The target was a NIPSNAP domain-containing protein from Actinomycetes. Its binding site spanned helices, strands and loops, and included several acidic side chains.

Target sequence: MKEAPEILQLRTYTVRDGLLDEWVERWRSDVVPLRRKWGFEIGGAWVDRERNQFVWLISYKGPGTFEERNAQYWASPERKAAGLDPDDYLLHTEDRTVEQHY

The binder was a nanobody, starting from this sequence: EVQLVESGGGVVQPGGSLRLSCAASGFTFSEAKMYWYRQAAGIERELIASISADSSTFYVKSVKGRFTISRDNSENTMYLQMNSLRAEDTGLYYCAKPKGPTGPGSLDGYRLDLYWGQGTLVTVSS

Backbone model:
């Protein structure tokens, strides 16, 4: 039985001024449970208050690809019902596919 | 071709009110998320409010309770009702629309890419 390679992404979000704590709360309540439901694993999350940034790790082992599952997550009725539009909170995002070495 | 035309700006005293309009064309307005931004002298444009296709709204803290965003899909027009205006509300007000799907639906990083109107000037002076 072959599994797809695990994709590990380091995500860095620059949050709009004054919204970092609200973003973290909404991410914890609305994003985390639904990502796990869709088979993603969350490897951690951090805040850089000087830069007003939120950093987190997300991975997916399969079946199928990270991209396919991510699209299903975004299309899901539960994600839409959350009413959490990242464009209201985020100025910029950077997603890096990374390899774990430690 | 996407066009966004703001109107309704002007000079008003502190505590006063103005209503801005954004006339939209060149896309299916009823399906689009729409934004109001403002730009004061010497700073970058900042989001102040948004309204989704289903009329769900978002406001930044500095305007919440004073400003009301709304839309009329039959007229392809978005509005911003601004009450209790303050000197710090002075600036150029823009309506904006995403060029493509919004949010981090891509696995790659993104910057929100927008069509902009020309802006309408609001001056709050004592």
């Amino acid at each position: 039985m072959k599994e797809a390679p695990e994709i590990l992404q380091l995500r860095t979000y620059t949050v709009r001024d004054g919204l970092l704590d609200e973003w973290v709360e909404r991410w914890r309540s609305d994003v985390v449970p639904l990502r796990r439901k869709w088979g993603f694993e969350i490897g951690g999350a951090w805040v850089d208050r000087e830069r007003n940034q939120f950093v987190w790790l997300i991975s997916y082992k399969g079946p199928g690809t990270f991209e396919e599952r991510n699209a299903q997550y975004w299309a899901s009725p539960e994600r839409k019902a959350a009413g959490l539009d990242p464009d209201d909170y985020l100025l910029h995002t950077e997603d890096r596919t990374v390899e774990q070495h430690y | 071709e996407v066009q966004l035309v703001e109107s309704g700006g002007g000079v008003v005293q502190p505590g006063g009110s103005l209503r801005l309009s954004c006339a939209a064309s060149g896309f299916t307005f009823s399906e689009a998320k729409m934004y109001w931004y403002r730009q004061a002298a010497g700073i970058e444009r900042e989001l102040i409010a948004s309204i989704s296709a289903d009329s769900s709204t978002f406001y930044v803290k500095s305007v919440k309770g004073r400003f009301t965003i709304s839309r009329d899909n039959s007229e392809n027009t978005m509005y911003l009702q601004m009450n209790s205006l303050r000197a710090e509300d002075t600036g150029l007000y823009y309506c904006a629309k995403p060029k493509g799907p919004t949010g981090p639906g891509s696995l790659d990083g993104y910057r929100l890419d927008l069509y902009w109107g020309q802006g309408t000037l609001v001056t709050v002076s004592s």

All structures and outcomes here were computed from models of the interface, and none was measured. Numbering runs sequentially along each chain, without an antibody scheme. Mutations were always in the binder, and each mutant was compared with the parent, the best design up to that point. Mutations were dropped unless the mutant became the new parent.

## Mutant 1: K33H and D108N

K33H with D108N was predicted to diminish binding. In CDR1, K33 had formed salt bridges with target D85 and D88, while D108 in CDR3 only grazed target D95. The mutant could not be placed reliably. A shorter, mostly neutral histidine probably could not keep those bridges, although neither mutation was tested alone.

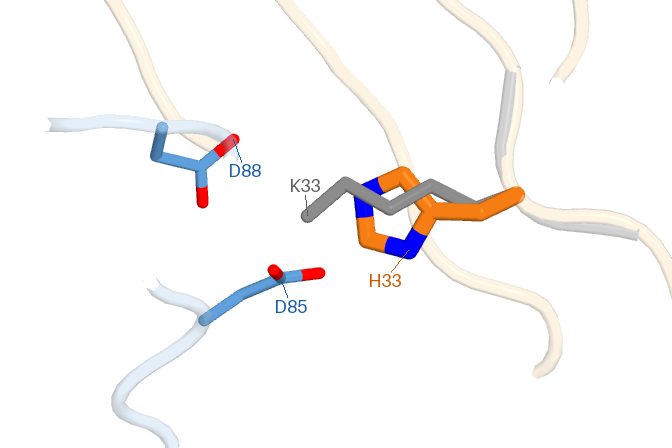
K33H overlaid on the parent's pose near target D85 and D88, with the old side chain gray, the new one orange and target residues blue. Dashes in these pictures mark polar contacts in a single prediction; only those that persist from model to model count as bonds in the text.

## Mutant 2: F58N and S106H

With F58N and S106H, the nanobody was less likely to bind, by the model. F58 in CDR2 had rested against target D88 and Y89, whereas S106 had no lasting contact. No dependable pose emerged, but loss of aromatic packing is a plausible cause.

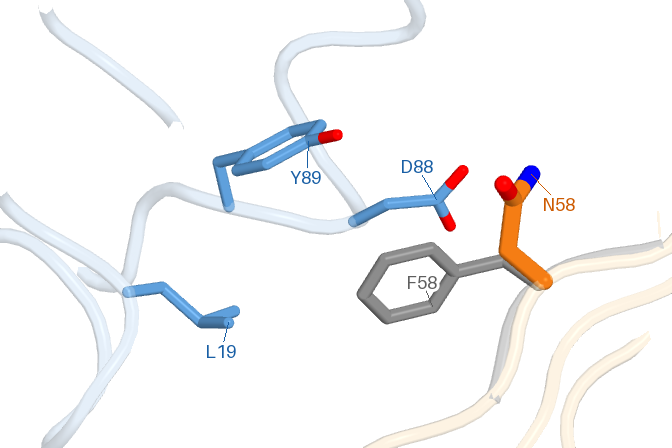
F58N overlaid on the parent's pose near target L19, D88 and Y89.

## Mutant 3: Y35R

The Y35R mutant was predicted to bind more weakly. Y35 in CDR1 had only brushed target D87 and D88. Arginine might seem suited to these acids, but the modelled complex was too uncertain to explain the result.

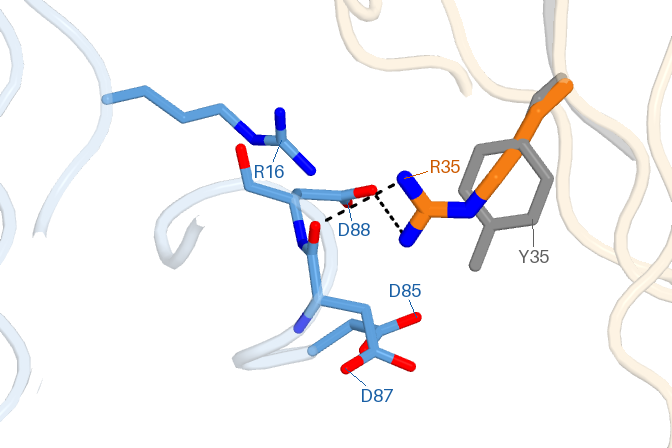
Y35R beside target R16, D85, D87 and D88.

## Mutant 4: G103Y and S106G

Together, G103Y and S106G were predicted to boost binding greatly. In CDR3, G103 had scarcely reached target D87. The tyrosine packed against target P86 and T93, hydrogen-bonded to target D95 and made a backbone hydrogen bond with target D87. G106 added a backbone hydrogen bond with target D95.

The pose shifted too. Binder D108 gained a salt bridge with target R96, and binder G109 paired backbones with target T93. Meanwhile, binder P104 left target W74, and binder Y110 lost one bond to target T93. The ring may have filled empty space while glycine let the loop adjust, but their shares cannot be separated. This mutant became the parent.

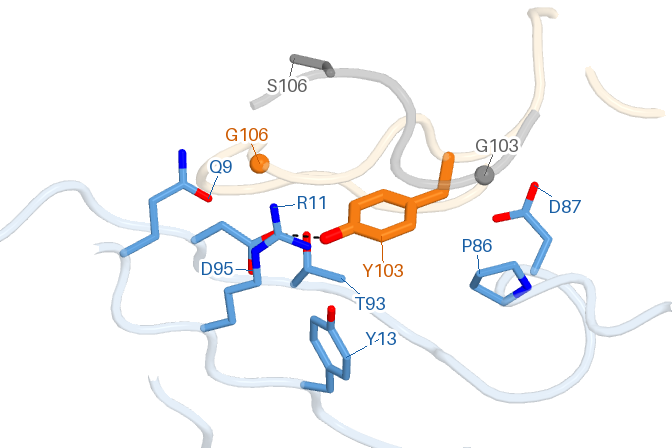
G103Y and S106G among target Y13, P86, D87, T93 and D95.

## Mutant 5: Y35R and G109N

Y35R paired with G109N was predicted to be advantageous. Where tyrosine had made little contact, R35 formed salt bridges with target D85 and D88 and bonded to the backbone of target D87, despite the like charge of target R16 nearby. N109 traded the backbone bond with target T93 for a hydrogen bond to target H92, and binder Y103 gained packing against target Y13.

Since Y35R alone had been unfavorable earlier, either it depended on the altered CDR3 or G109N supplied the gain. Both mutations were carried forward.

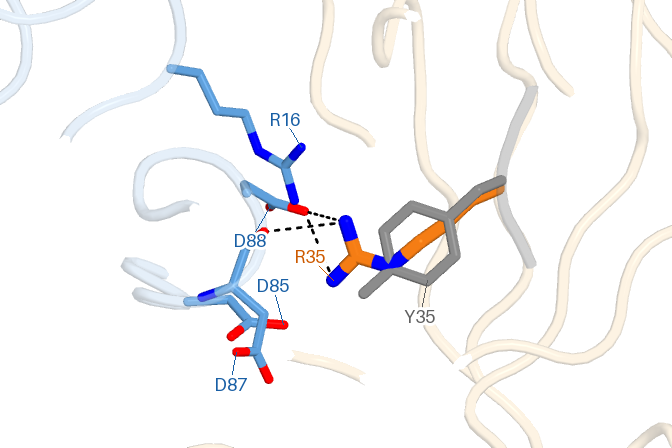
Y35R with target R16, D85, D87 and D88.

## Mutant 6: F58Y and Y110I

F58Y plus Y110I was predicted to be severely damaging. F58 had packed against target D88 and Y89. Y110 in CDR3 had lain against target D87, hydrogen-bonded to it and paired backbones with target T93. Without a trustworthy pose, either the added hydroxyl at 58 or the lost tyrosine at 110 could be responsible.

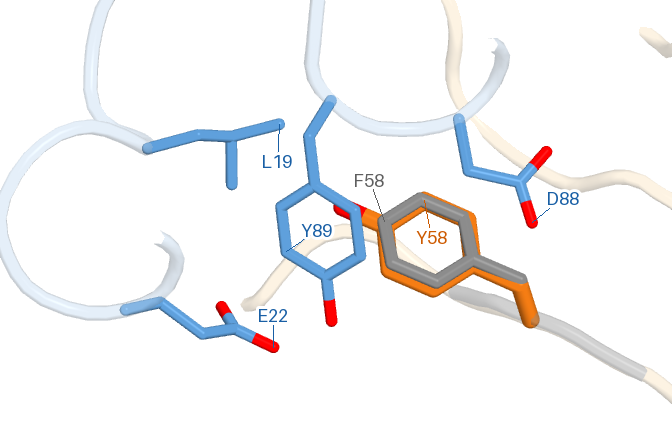
F58Y overlaid on the parent's pose near target L19, E22, D88 and Y89.

## Mutant 7: Y110L and R111Y

By the model, Y110L with R111Y made binding far less likely. The mutant's placement was unresolved. Leucine could not offer tyrosine's side-chain hydrogen bond to target D87, and replacing R111 may also have disturbed its packing against target H92.

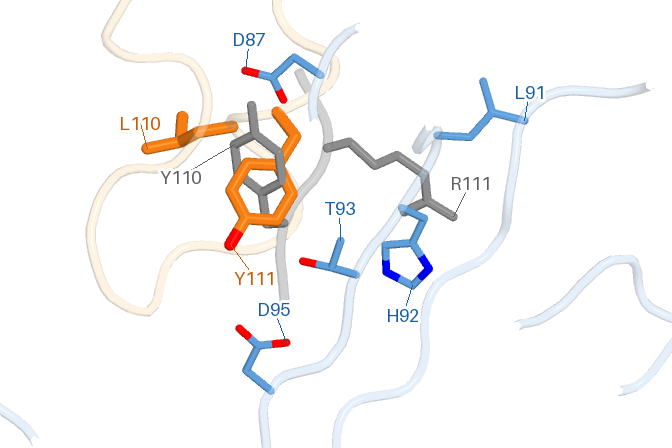
Y110L and R111Y overlaid on the parent's pose near target D87, H92 and T93.

## Mutant 8: Y110S

Y110S alone was predicted to diminish binding sharply. Serine kept none of tyrosine's steady contacts with target D87 and T93. The pose moved, and binder Y103 lost its hold on target Y13 and P86. This suggests that Y110 also helped position the rest of CDR3.

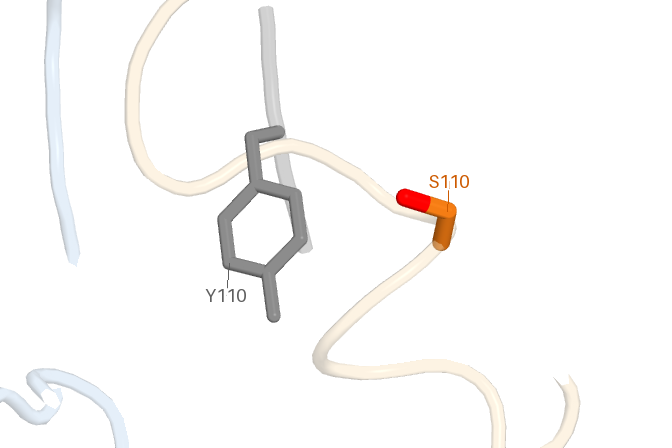
Y110S, with the parent overlaid on the new pose and no target residue near enough to draw.

## Mutant 9: S50T and Y110F

The S50T and Y110F mutant was predicted to bind much more weakly. S50 in CDR2 had hydrogen-bonded to target D88, as binder Y110 had to target D87. Phenylalanine lacks the hydroxyl, and threonine adds a methyl that might crowd its neighbors. No reliable structure distinguished these explanations.

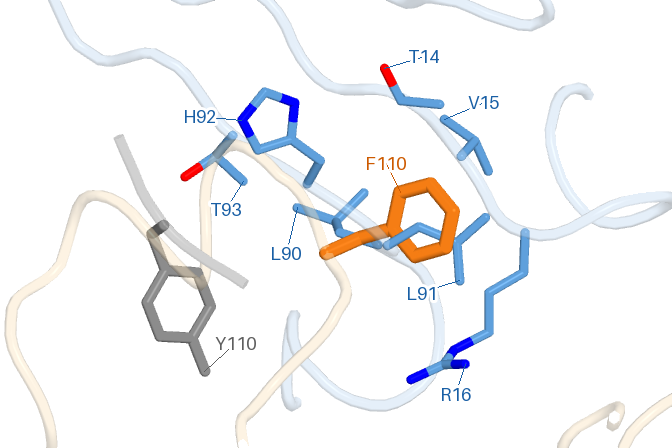
Y110F overlaid on the parent's pose near target R16, L91, H92 and T93.

## Mutant 10: R35Q and N109F

Combining R35Q with N109F was predicted to be highly damaging. Neutral glutamine gave up the salt bridges to target D85 and D88. F109 leaned on target E94 instead of bonding to target H92, and binder Y103 parted from target Y13 and P86. Both lost polar interactions may have contributed.

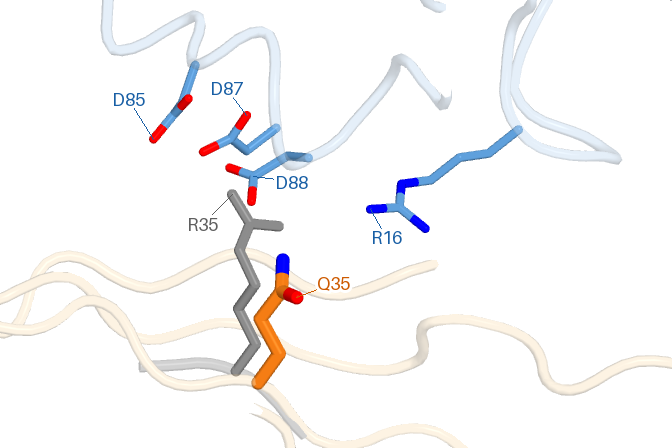
R35Q beside target R16, D85, D87 and D88.

## Mutant 11: Y103G and Y110R

Y103G with Y110R left the nanobody far less likely to bind, by the model. Y103 had hydrogen-bonded to target R11, Y13 and D95 amid broad packing, whereas glycine merely skimmed target W74. R110 lost tyrosine's contacts with target D87 and hardly reached target T93. Removing both rings apparently stripped CDR3 of much of its grip.

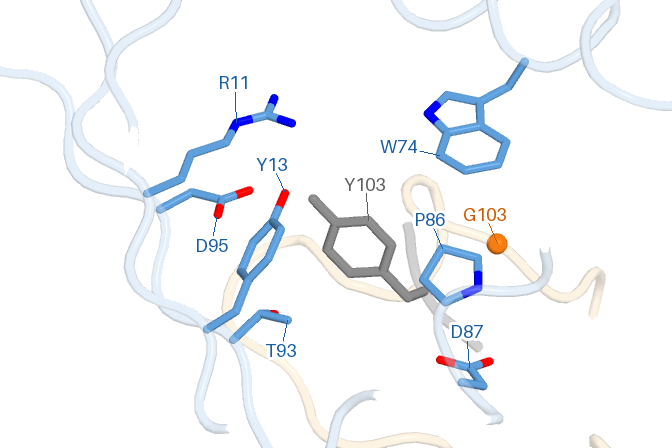
Y103G among target R11, Y13, W74, P86 and D95.

## Mutant 12: F58R

On its own, F58R was predicted to diminish binding greatly. No convincing pose was obtained. Although target D88 offered an opposite charge, flexible arginine probably could not replace the flat ring's packing against target D88 and Y89.

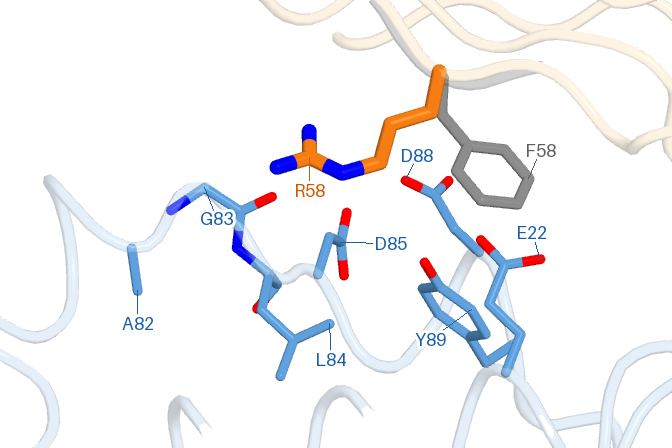
F58R overlaid on the parent's pose near target E22, D85, D88 and Y89.

## Mutant 13: Y103L

Much weaker binding was predicted for Y103L. The mutant's contacts could not be established, but leucine has neither the ring that had packed against target Y13 and P86 nor a hydroxyl for hydrogen bonding. Hydrophobic bulk alone seemed insufficient.

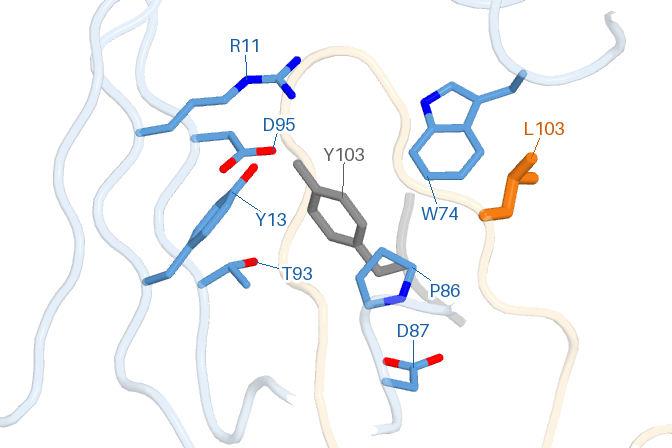
Y103L overlaid on the parent's pose near target R11, Y13, P86 and D95.

## Mutant 14: F58R and T102R

F58R together with T102R was predicted to be very damaging. In a shifted pose, R58 formed a salt bridge with target E22 and a hydrogen bond to target Y89, but approached the positive target R26. R102 lost threonine's faint contact with target D87. Hydrogen bonds from binder S50 to target D88 and binder Y103 to target Y13 disappeared, so the new contacts seemingly came at too high a cost.

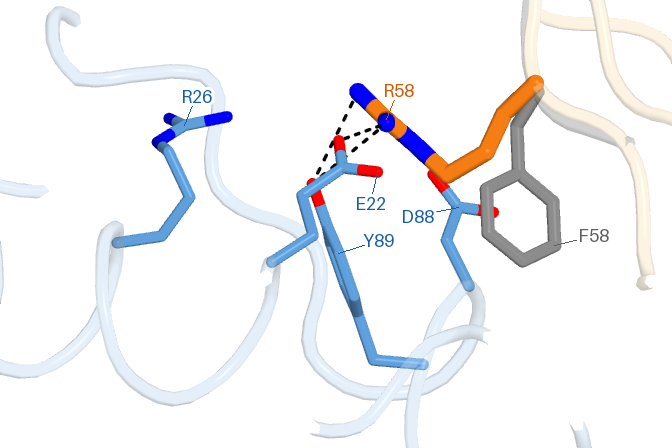
F58R near target E22, R26, D88 and Y89, with the parent overlaid on the new pose.

## Mutant 15: T102A and Y110R

With T102A and Y110R, the nanobody was predicted to bind far more weakly. A102 gave up only a marginal contact. R110 kept the backbone pairing with target T93 and formed a salt bridge with target D87. However, binder Y103 lost contacts with target Y13 and D87, and binder D108 came near the like-charged target D95. These indirect costs may have outweighed the bridge.

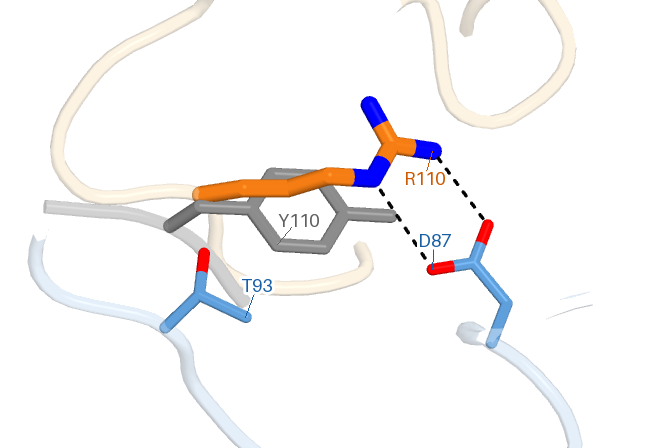
Y110R beside target D87 and T93.

## Mutant 16: P104T

The P104T mutant was predicted to bind more tightly. In the parent, this CDR3 proline rested against target W74. Threonine kept that packing and added backbone hydrogen bonds with target N70 and W74, although binder Y103 drew away from the latter. Removing proline's ring frees the backbone and restores its NH, which plausibly allowed the new bonds. This mutant became the parent.

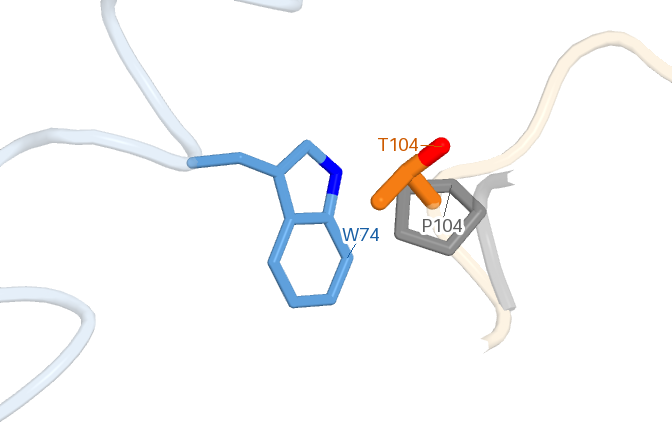
P104T beside target W74.

## Mutant 17: R35P

R35P made binding less likely, by the model. Proline had no persistent target contact, so arginine's salt bridges with target D85 and D88 vanished. Binder Y103 and Y110 each also lost a contact with target D87. The missing charge probably mattered, though proline may have distorted the backbone as well.

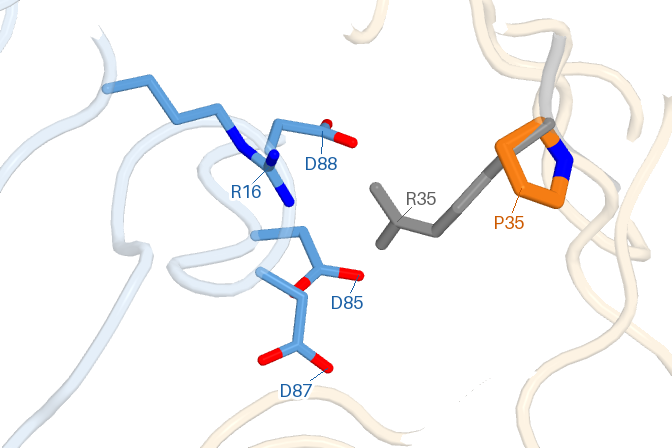
R35P beside target R16, D85, D87 and D88.

## What this target wants

The best design was mutant 16, carrying Y35R, G103Y, P104T, S106G and G109N. It was predicted to bind far more tightly than the start, and its interface was modelled with confidence.

Final sequence: EVQLVESGGGVVQPGGSLRLSCAASGFTFSEAKMRWYRQAAGIERELIASISADSSTFYVKSVKGRFTISRDNSENTMYLQMNSLRAEDTGLYYCAKPKGPTYTGGLDNYRLDLYWGQGTLVTVSS

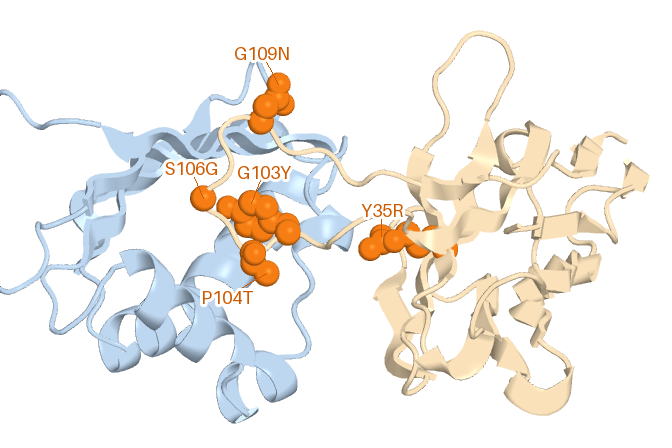
The final complex, with the target pale blue, the binder pale orange and side chains that differ from the start as orange spheres.

The predictions favored positive side chains at binder positions 33 and 35, facing target D85 and D88, though R35 was favored only with the remodelled CDR3. Nearby, they favored keeping S50 as a hydrogen-bond partner for target D88, and F58 for packing against target L19, D88 and Y89.

In CDR3, they favored tyrosine at 103, among target Y13, P86, T93 and D95, and at 110, against target D87 and T93. Threonine was preferred over proline at 104. Binder G106 and N109 supplied further hydrogen bonds, but neither was tested alone.

The predictions argued against replacing either tyrosine, removing the positive charges, or putting arginine at 58 or 110 simply because an acid lay close by.